Scientist: An aspartate sits among leucines on a helix of our target, UPF0102 protein A0U89_06760 from Acetobacteraceae.

The target sequence is: MSYRTGLAAEERAASLLVQEGWEILARRVRTPFGELDLIAANNEMLLMVEVKRRATLVDAAFSVSRRQAERLLAATDFILQTKPDWQREDTRFDILILDAELRVRRVKDALRLM

The starting antibody Fv is: VH: EVQLQQSGPVLVKPGASVKISCKASGYTSTFFFMHWVRQSNGKSLEWIGRISAYSGGTSYKHNFKDKASLTVDKSSSTAYMELHSLTSEDSAVYYCARNSFGYWGQGTTLTVSS VL: QAVVTQESALTTSPGETVTLTCRSSTGAVTDGYSANWVQEKPDHLFTGLIAGTSNRFPGVPARFSGSLIGDKAALTITGAQTEDEAIYFCALNYDLHWVFGGGTKLTVL

The predicted pose of the binder on its target:
């Protein structure tokens, strides 16, 4: 199955974050180092969220490649230089994996291995 | 629990250089900036500069760009500030602080005396 | 060269509301300055209180709040307590460099 619209997966992801008490700061943020899918925050934490779509959640064994991790970190570093008011004391990277029925699997703190 | 542990107090003569360390421990989330700030006479704070823990990119207040050199060693989670051509006017307590100044090191007292 | 100005000293009493201010020499303080507030306790302990003008750090008591009031950034302590006696610094961001104010010594009697 190819993409249904990326908007459906991103809308579902954003809705879940809001239900958990996150404020959505921005979506689909372009940087010289790549696009960030969702940026959310609370008083403690800046949350960077990558939204991935898979045919099923069973196939969602997931790890972040070193190259993808380096791109996400570079993009975030760039954004915080231009948006210092978005910075929080902690930053976390989560992956939300959605199937065709928009069921969600979460990978919290996906870049912690640094 | 996050801790920033700085190197111990330093007494040097005018003209010397010193290197102050700031080791982050108890920390598992990603952070992006380490700031350096000095406090003279127990009163005013002066922001010296910051370094990106990811990219190593630096920014300095203009009057410190020839005084201070910031580096980071990711493998040891340690930030460094080297201070050059010291004079008695550089005597102060020097602090590291991360991101939005939420966590601070304990301070390193620098005394420059003939 | 930007100068950040704070009251040098303020006195309050337990239970009172007190507001500390932070002014920029370059003009009105807007959200773009990302005003941050830091507390220095007498044993040289520095702790962040507020980032991004209004975002309270974890563990900071709810009596501390940050805002913009008129052309200044402000730290308000609603119901001051004796342990709030400290020096309070604000820092403003000017295009990715920071300038600290001179600090406000708050006395709680």
């Amino acid at each position: 199955m190819s993409y249904r619209t990326g908007l459906a997966a991103e809308e579902r992801a954003a809705s879940l974050l809001v239900q958990e008490g996150w404020e959505i700061l921005a979506r689909r943020v372009r940087t010289p180092f790549g696009e960030l899918d969702l940026i959310a925050a609370n008083n403690e934490m800046l949350l960077m969220v990558e939204v991935k779509r898979r045919a099923t959640l069973v196939d969602a064994a997931f790890s972040v490649s070193r190259r993808q991790a380096e791109r996400l970190l570079a993009a975030t570093d760039f954004i915080l230089q231009t948006k210092p008011d978005w910075q929080r004391e902690d930053t976390r990277f989560d992956i939300l994996i959605l199937d065709a029925e928009l069921r969600v699997r979460r990978v919290k703190d996906a870049l912690r291995l640094m | 629990e996050v801790q920033l542990q700085q190197s111990g107090p330093v007494l040097v003569k005018p003209g010397a250089s010193v290197k102050i360390s700031c080791k982050a421990s108890g920390y598992t989330s990603t952070f992006f900036f380490m700031h350096w700030v000095r406090q003279s006479n127990g009163k005013s704070l002066e922001w010296i500069g910051r370094i990106s823990a990811y990219s190593g990119g630096t920014s300095y207040k203009h009057n410190f760009k020839d005084k201070a050199s910031l580096t980071v060693d990711k493998s040891s989670s340690t930030a460094y500030m080297e201070l050059h051509s010291l004079t008695s006017e550089d005597s102060a307590v020097y602090y590291c602080a991360r991101n939005s100044f939420g966590y601070w090191g304990q301070g390193t007292t620098l005394t420059v005396s003939s | 060269q930007a100068v950040v100005t704070q009251e040098s000293a303020l006195t309050t009493s337990p239970g009172e509301t007190v507001t500390l201010t932070c002014r920029s020499s370059t003009g009105a303080v807007t959200d773009g300055y990302s005003a941050n507030w830091v507390q220095e306790k007498p044993d040289h302990l520095f702790t962040g209180l507020i980032a991004g003008t209004s975002n309270r750090f974890p563990g900071v008591p709810a009596r501390f709040s940050g805002s913009l009031i008129g052309d200044k950034a402000a730290l308000t302590i609603t119901g001051a307590q004796t342990e709030d006696e400290a020096i309070y610094f604000c820092a403003l961001n000017y295009d990715l460099h920071w300038v600290f104010g001179g600090g406000t010594k708050l006395t709680v009697l």

Colleague: That is Asp77. Numbering is sequential along each chain, and residues without a VH or VL label are the target's. All structures are modelled, and all binding effects are predicted from them rather than measured.

Scientist: What does VH Ser29→Glu do in CDR-H1?

Colleague: It underperforms the starting design in silico. Serine hydrogen-bonds to Asp90, whereas glutamate brings a negative charge beside that acid, so repulsion is the likely cost.

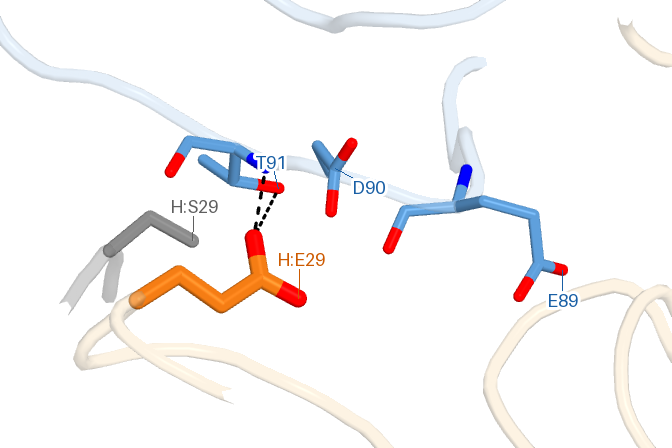
VH Ser29→Glu near Asp90, with the old side chain gray, the new one orange and target residues blue. Each close-up shows one of several predicted models, with close polar atoms joined by dashes; some don't hold up in repeat predictions, and the text doesn't count them.

Scientist: And VH Gly102→Gln/VL Pro58→Asp, in CDR-H3 and CDR-L2?

Colleague: This mutant also underperforms. Glutamine rests against Glu89 but loses glycine's backbone hydrogen bond to it. Aspartate gains a backbone bond to Glu44, which proline simply touches, but puts like charges together. Either change could be responsible.

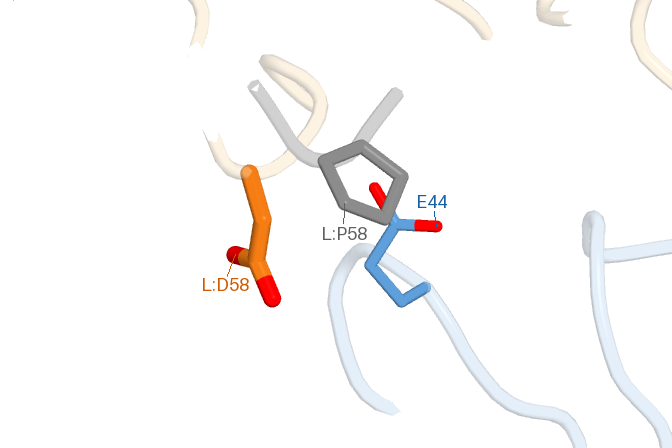
VL Pro58→Asp beside target Glu44.

Scientist: What about VL Phe57→Leu in CDR-L2?

Colleague: It outperforms the start in silico and becomes the baseline. The ring lies against Glu89, while the smaller leucine hardly reaches it. The contacts don't explain the gain.

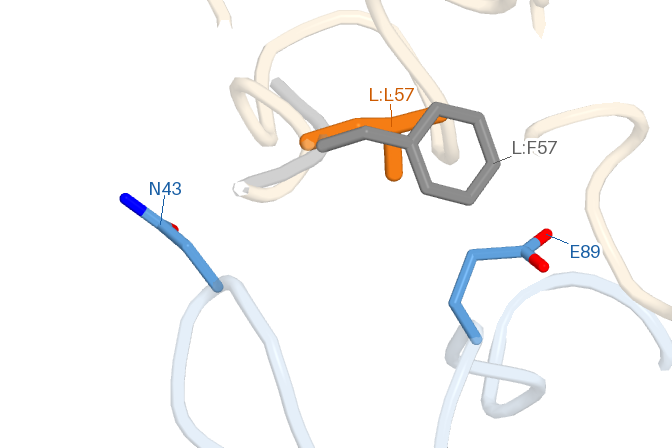
VL Phe57→Leu with target Asn43 and Glu89.

Scientist: How does VH Thr30→His/VL Arg56→His/VL Leu57→Phe fare?

Colleague: It underperforms the new baseline. VH His30 trades threonine's backbone pairing with strand residue Thr91 for a bond to the Leu111 backbone. VL position 56 stays peripheral, and VL Phe57 meets Glu89 again. Undoing the previous gain may contribute.

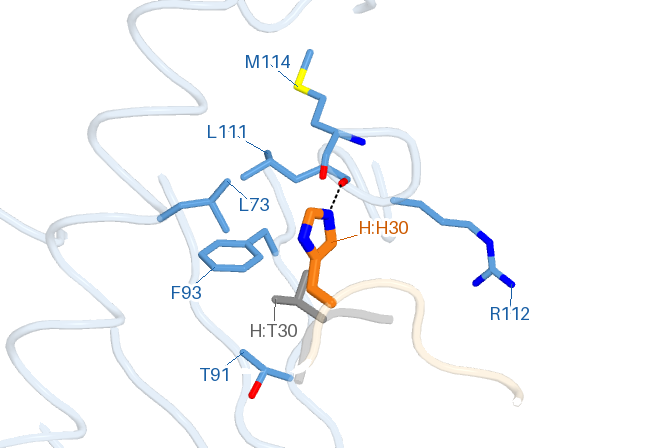
VH Thr30→His near target Leu73, Thr91 and Leu111.

Scientist: And VH Thr30→Ile/VL Asn55→Arg?

Colleague: The pair outperforms in silico, and both changes carry forward. Isoleucine leaves Thr91 and Phe93 for the nonpolar Met114. Arginine lies along Asn43 and Arg88, which asparagine only grazes, and bonds to the Gln87 backbone. Its reach may offset the like charge of Arg88, though neither change is isolated.

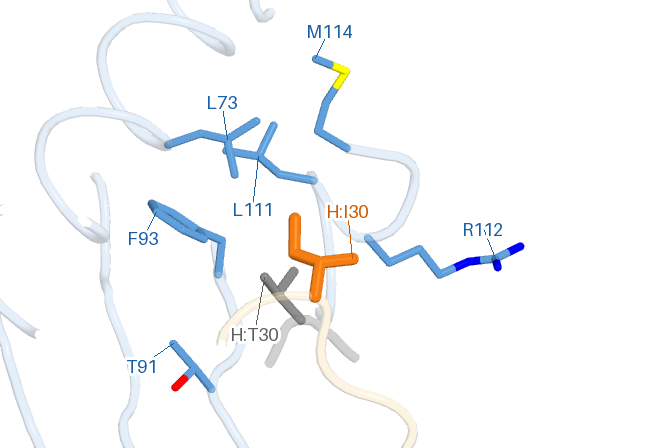
VH Thr30→Ile near target Thr91, Phe93 and Met114.

Scientist: What happens with VH Tyr103→His/VL Ser34→Asn/VL Arg55→Tyr?

Colleague: In silico, it underperforms. Histidine hydrogen-bonds to Glu89 instead of just resting there, but asparagine loses serine's bond to Asp85, and VL Tyr55 loses the one to Gln87. Those loop bonds may be worth more than the new one.

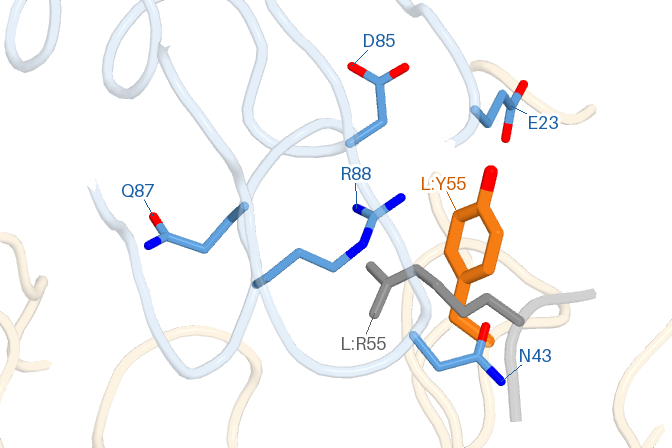
VL Arg55→Tyr with target Asn43, Gln87 and Arg88.

Scientist: And VH Gly57→Leu/VL Arg55→Tyr?

Colleague: That underperforms too. Leucine, in CDR-H2, only skims the helix. Tyrosine bonds to Arg88 but again misses the Gln87 backbone, a shared loss suggesting that arginine suits this loop better.

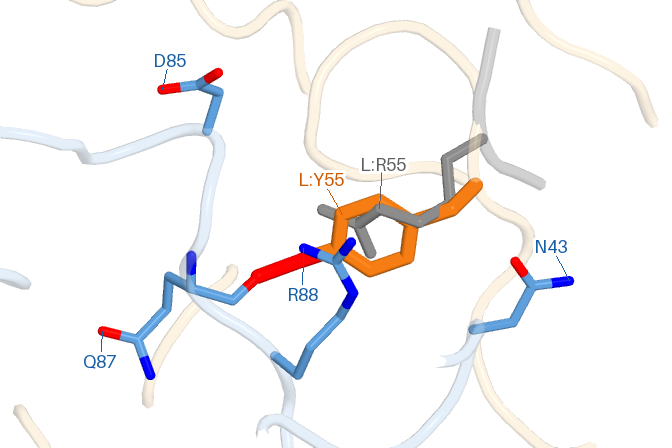
VL Arg55→Tyr beside target Gln87 and Arg88.

Scientist: What about VH Arg50→Thr in CDR-H2?

Colleague: It comes out about level, so the baseline stays. Arginine leans on Gln81, while threonine finds no lasting partner. That contact seems dispensable here.

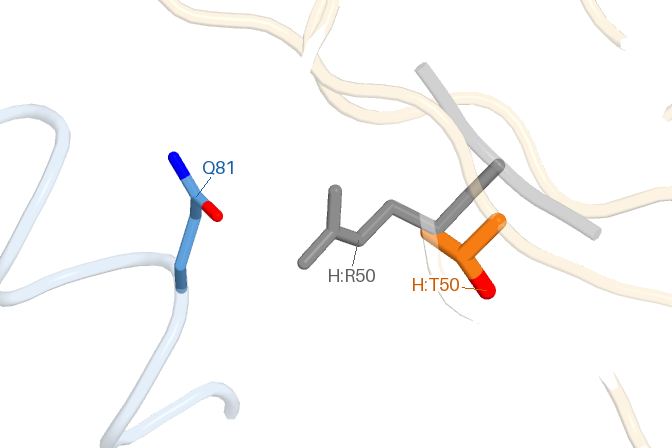
VH Arg50→Thr near target Gln81.

Scientist: How about VH Ser52→Ile/VL Asp31→Tyr?

Colleague: It underperforms by a wide margin. Isoleucine sits against Asp77 and Gln81 without serine's hydrogen bond to Asp77, plausibly covering a charge it cannot satisfy. Tyrosine, in CDR-L1, loses a faint contact with Asp85, and the salt bridge from VH Arg98 to Glu89 also disappears.

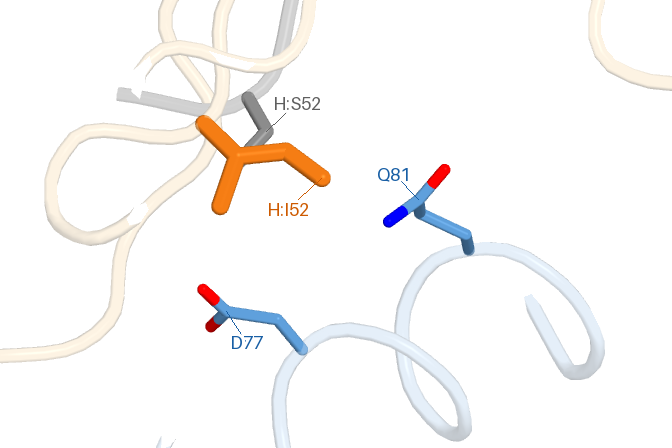
VH Ser52→Ile with target Asp77 and Gln81.

Scientist: And VH Tyr54→Trp/VH Ser55→Arg/VL Arg56→Lys?

Colleague: It roughly ties the baseline and isn't kept. Tryptophan retains Leu73 but leaves Asp77. Arginine replaces serine's Asp77 bond with broader packing, and lysine's backbone bonds to Asn43. Gains and losses may cancel.

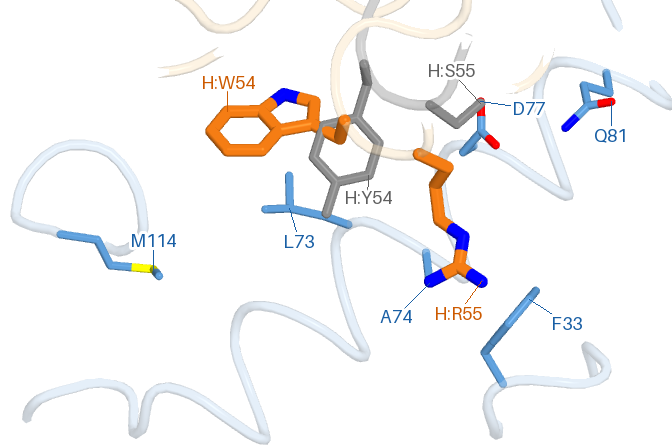
VH Tyr54→Trp/VH Ser55→Arg near target Leu73, Ala74 and Asp77.

Scientist: What comes of VH Ser52→Lys/VH Ser55→Trp/VH Tyr103→Arg?

Colleague: This mutant underperforms in silico. The serines' bonds to Asp77 give way to a lysine salt bridge and tryptophan packing, while arginine largely loses tyrosine's contact with Glu89. VH Phe31 also leaves Thr76 and Leu80, perhaps crowded out by the tryptophan.

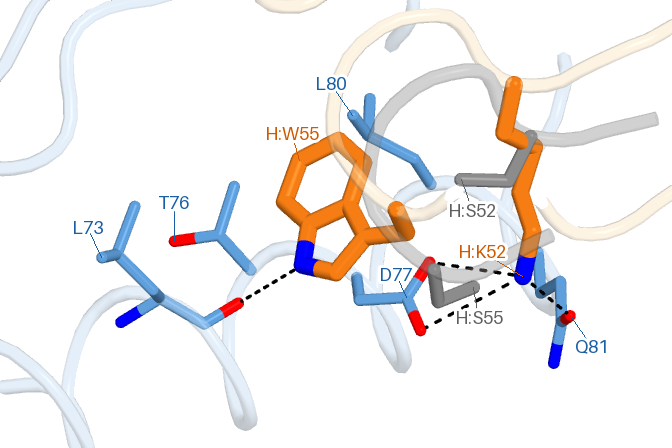
VH Ser52→Lys/VH Ser55→Trp with target Thr76, Asp77 and Leu80.

Scientist: And VH Ile30→Lys/VH Phe31→Tyr/VL Leu96→Ile?

Colleague: Together they outperform in silico, giving a new baseline. Lysine replaces nonpolar contact at Met114 with hydrogen bonds to the Arg112 and Met114 backbones. Tyrosine keeps Leu73 and Phe93 and bonds to the Leu111 backbone, as VH Tyr54 takes over Thr76 and Leu80. In CDR-L3, isoleucine withdraws from Thr82 and Pro84. Bonding to the target's tail may drive the gain, but the credit can't be divided.

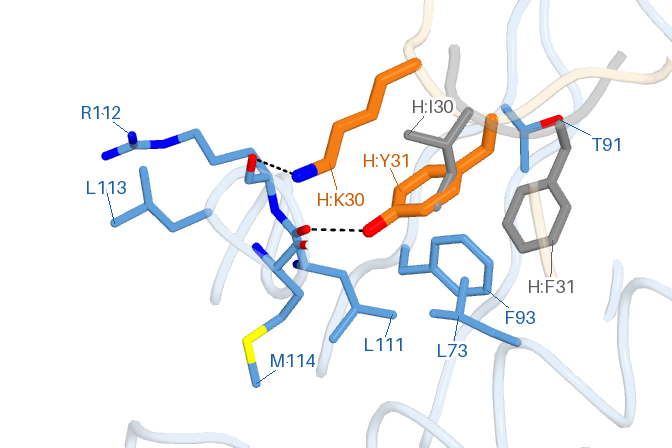
VH Ile30→Lys/VH Phe31→Tyr near target Phe93, Leu111, Arg112 and Met114.

Scientist: What about VL Arg55→Glu/VL Asn93→Trp/VL Ile96→Leu?

Colleague: It underperforms heavily. None of the new side chains holds a contact, the Gln87 backbone bond vanishes, and the antibody shifts, with VH Lys30 losing its tail bonds. Either charge reversal or added bulk might cause that.

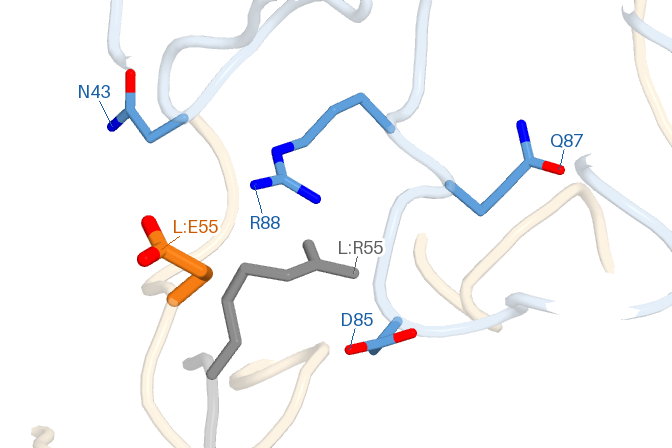
VL Arg55→Glu near target Asp85, Gln87 and Arg88.

Scientist: And VH Phe33→Arg/VH Ser55→Glu?

Colleague: In silico, this underperforms severely as well. Arginine keeps the ring's contact with Leu80 but loses Gln81. Glutamate gives up serine's Asp77 bond and settles against Ala74, probably repelled by the aspartate.

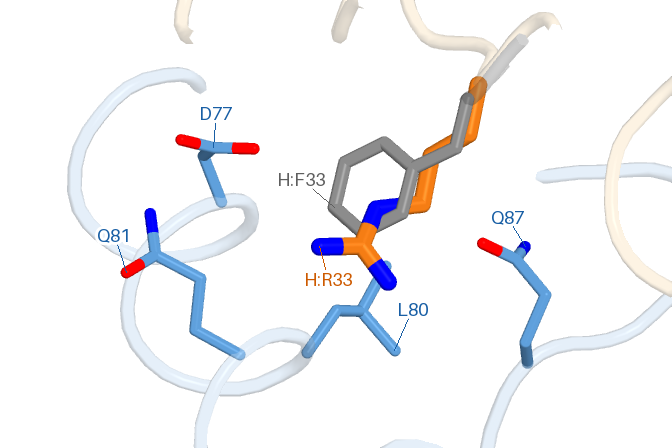
VH Phe33→Arg with target Leu80 and Gln81.

Scientist: What does VH Phe33→Thr do alone?

Colleague: It performs much like the baseline, which stays. Threonine loses Leu80 and Gln81, but VH Arg50 forms a salt bridge with Asp77 and VH Ser59 bonds to Gln81, possibly compensating. The ring looks replaceable.

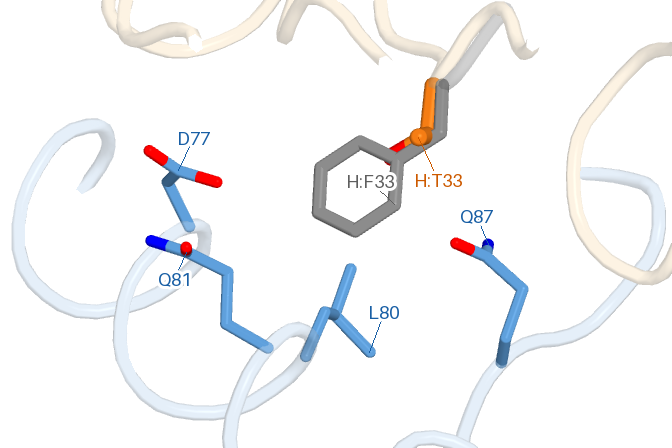
VH Phe33→Thr near target Leu80, Gln81 and Gln87.

Scientist: And VL Asn93→Leu in CDR-L3?

Colleague: It underperforms in silico. Leucine presses on Pro84, which asparagine only brushes, yet VH Ser29 and VH Lys30 lose bonds to Asp90 and Arg112, respectively. Closer packing here may unsettle CDR-H1.

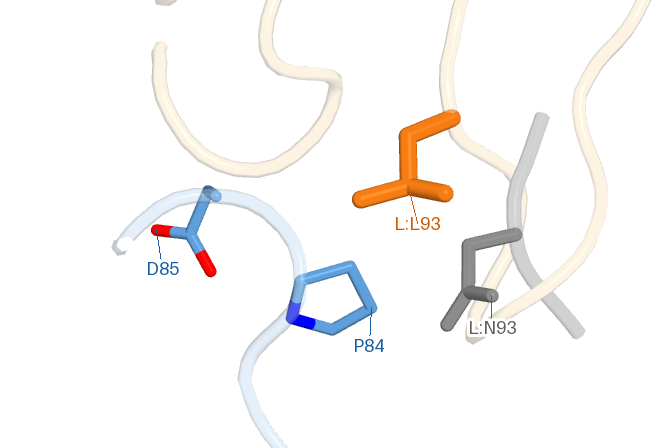
VL Asn93→Leu beside target Pro84 and Asp85.

Scientist: Which design is best overall?

Colleague: The one carrying VH Thr30→Lys/VH Phe31→Tyr/VL Asn55→Arg/VL Phe57→Leu/VL Leu96→Ile. It far outperforms the start in silico, with a confidently predicted interface.

Its sequence is: VH: EVQLQQSGPVLVKPGASVKISCKASGYTSKYFFMHWVRQSNGKSLEWIGRISAYSGGTSYKHNFKDKASLTVDKSSSTAYMELHSLTSEDSAVYYCARNSFGYWGQGTTLTVSS VL: QAVVTQESALTTSPGETVTLTCRSSTGAVTDGYSANWVQEKPDHLFTGLIAGTSRRLPGVPARFSGSLIGDKAALTITGAQTEDEAIYFCALNYDIHWVFGGGTKLTVL

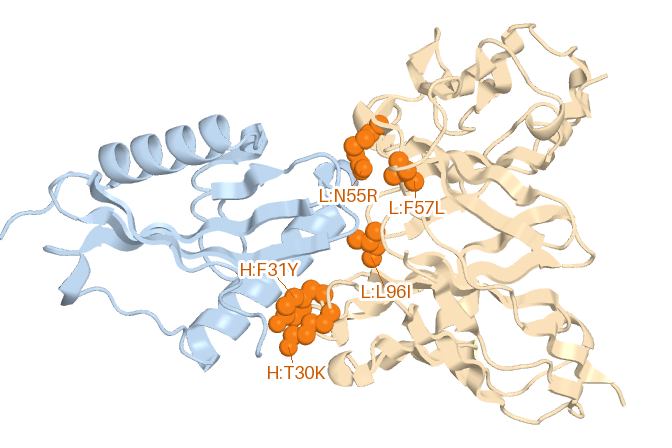
The final complex, with the target pale blue, the binder pale orange and side chains that differ from the start as orange spheres.

Scientist: So what does this target want from a binder?

Colleague: The predictions favor small hydrogen-bond donors, VH Ser52 and VH Ser55, at Asp77, and aromatics, VH Tyr31 and VH Tyr54, over the hydrophobic patch around Leu73 and Phe93. They also favor donors that reach the target's backbone: VH Lys30 and VH Tyr31 at the tail, and VL Arg55 and VH Asn99 along Gln87 to Glu89. Leucine is preferred to phenylalanine at VL position 57.

They disfavor acids beside Asp90, and probably beside Asp77 or Glu44, as well as larger side chains at VH position 52 or VL position 93. Many of these preferences rest on combined changes, so they remain inferences about predicted binding.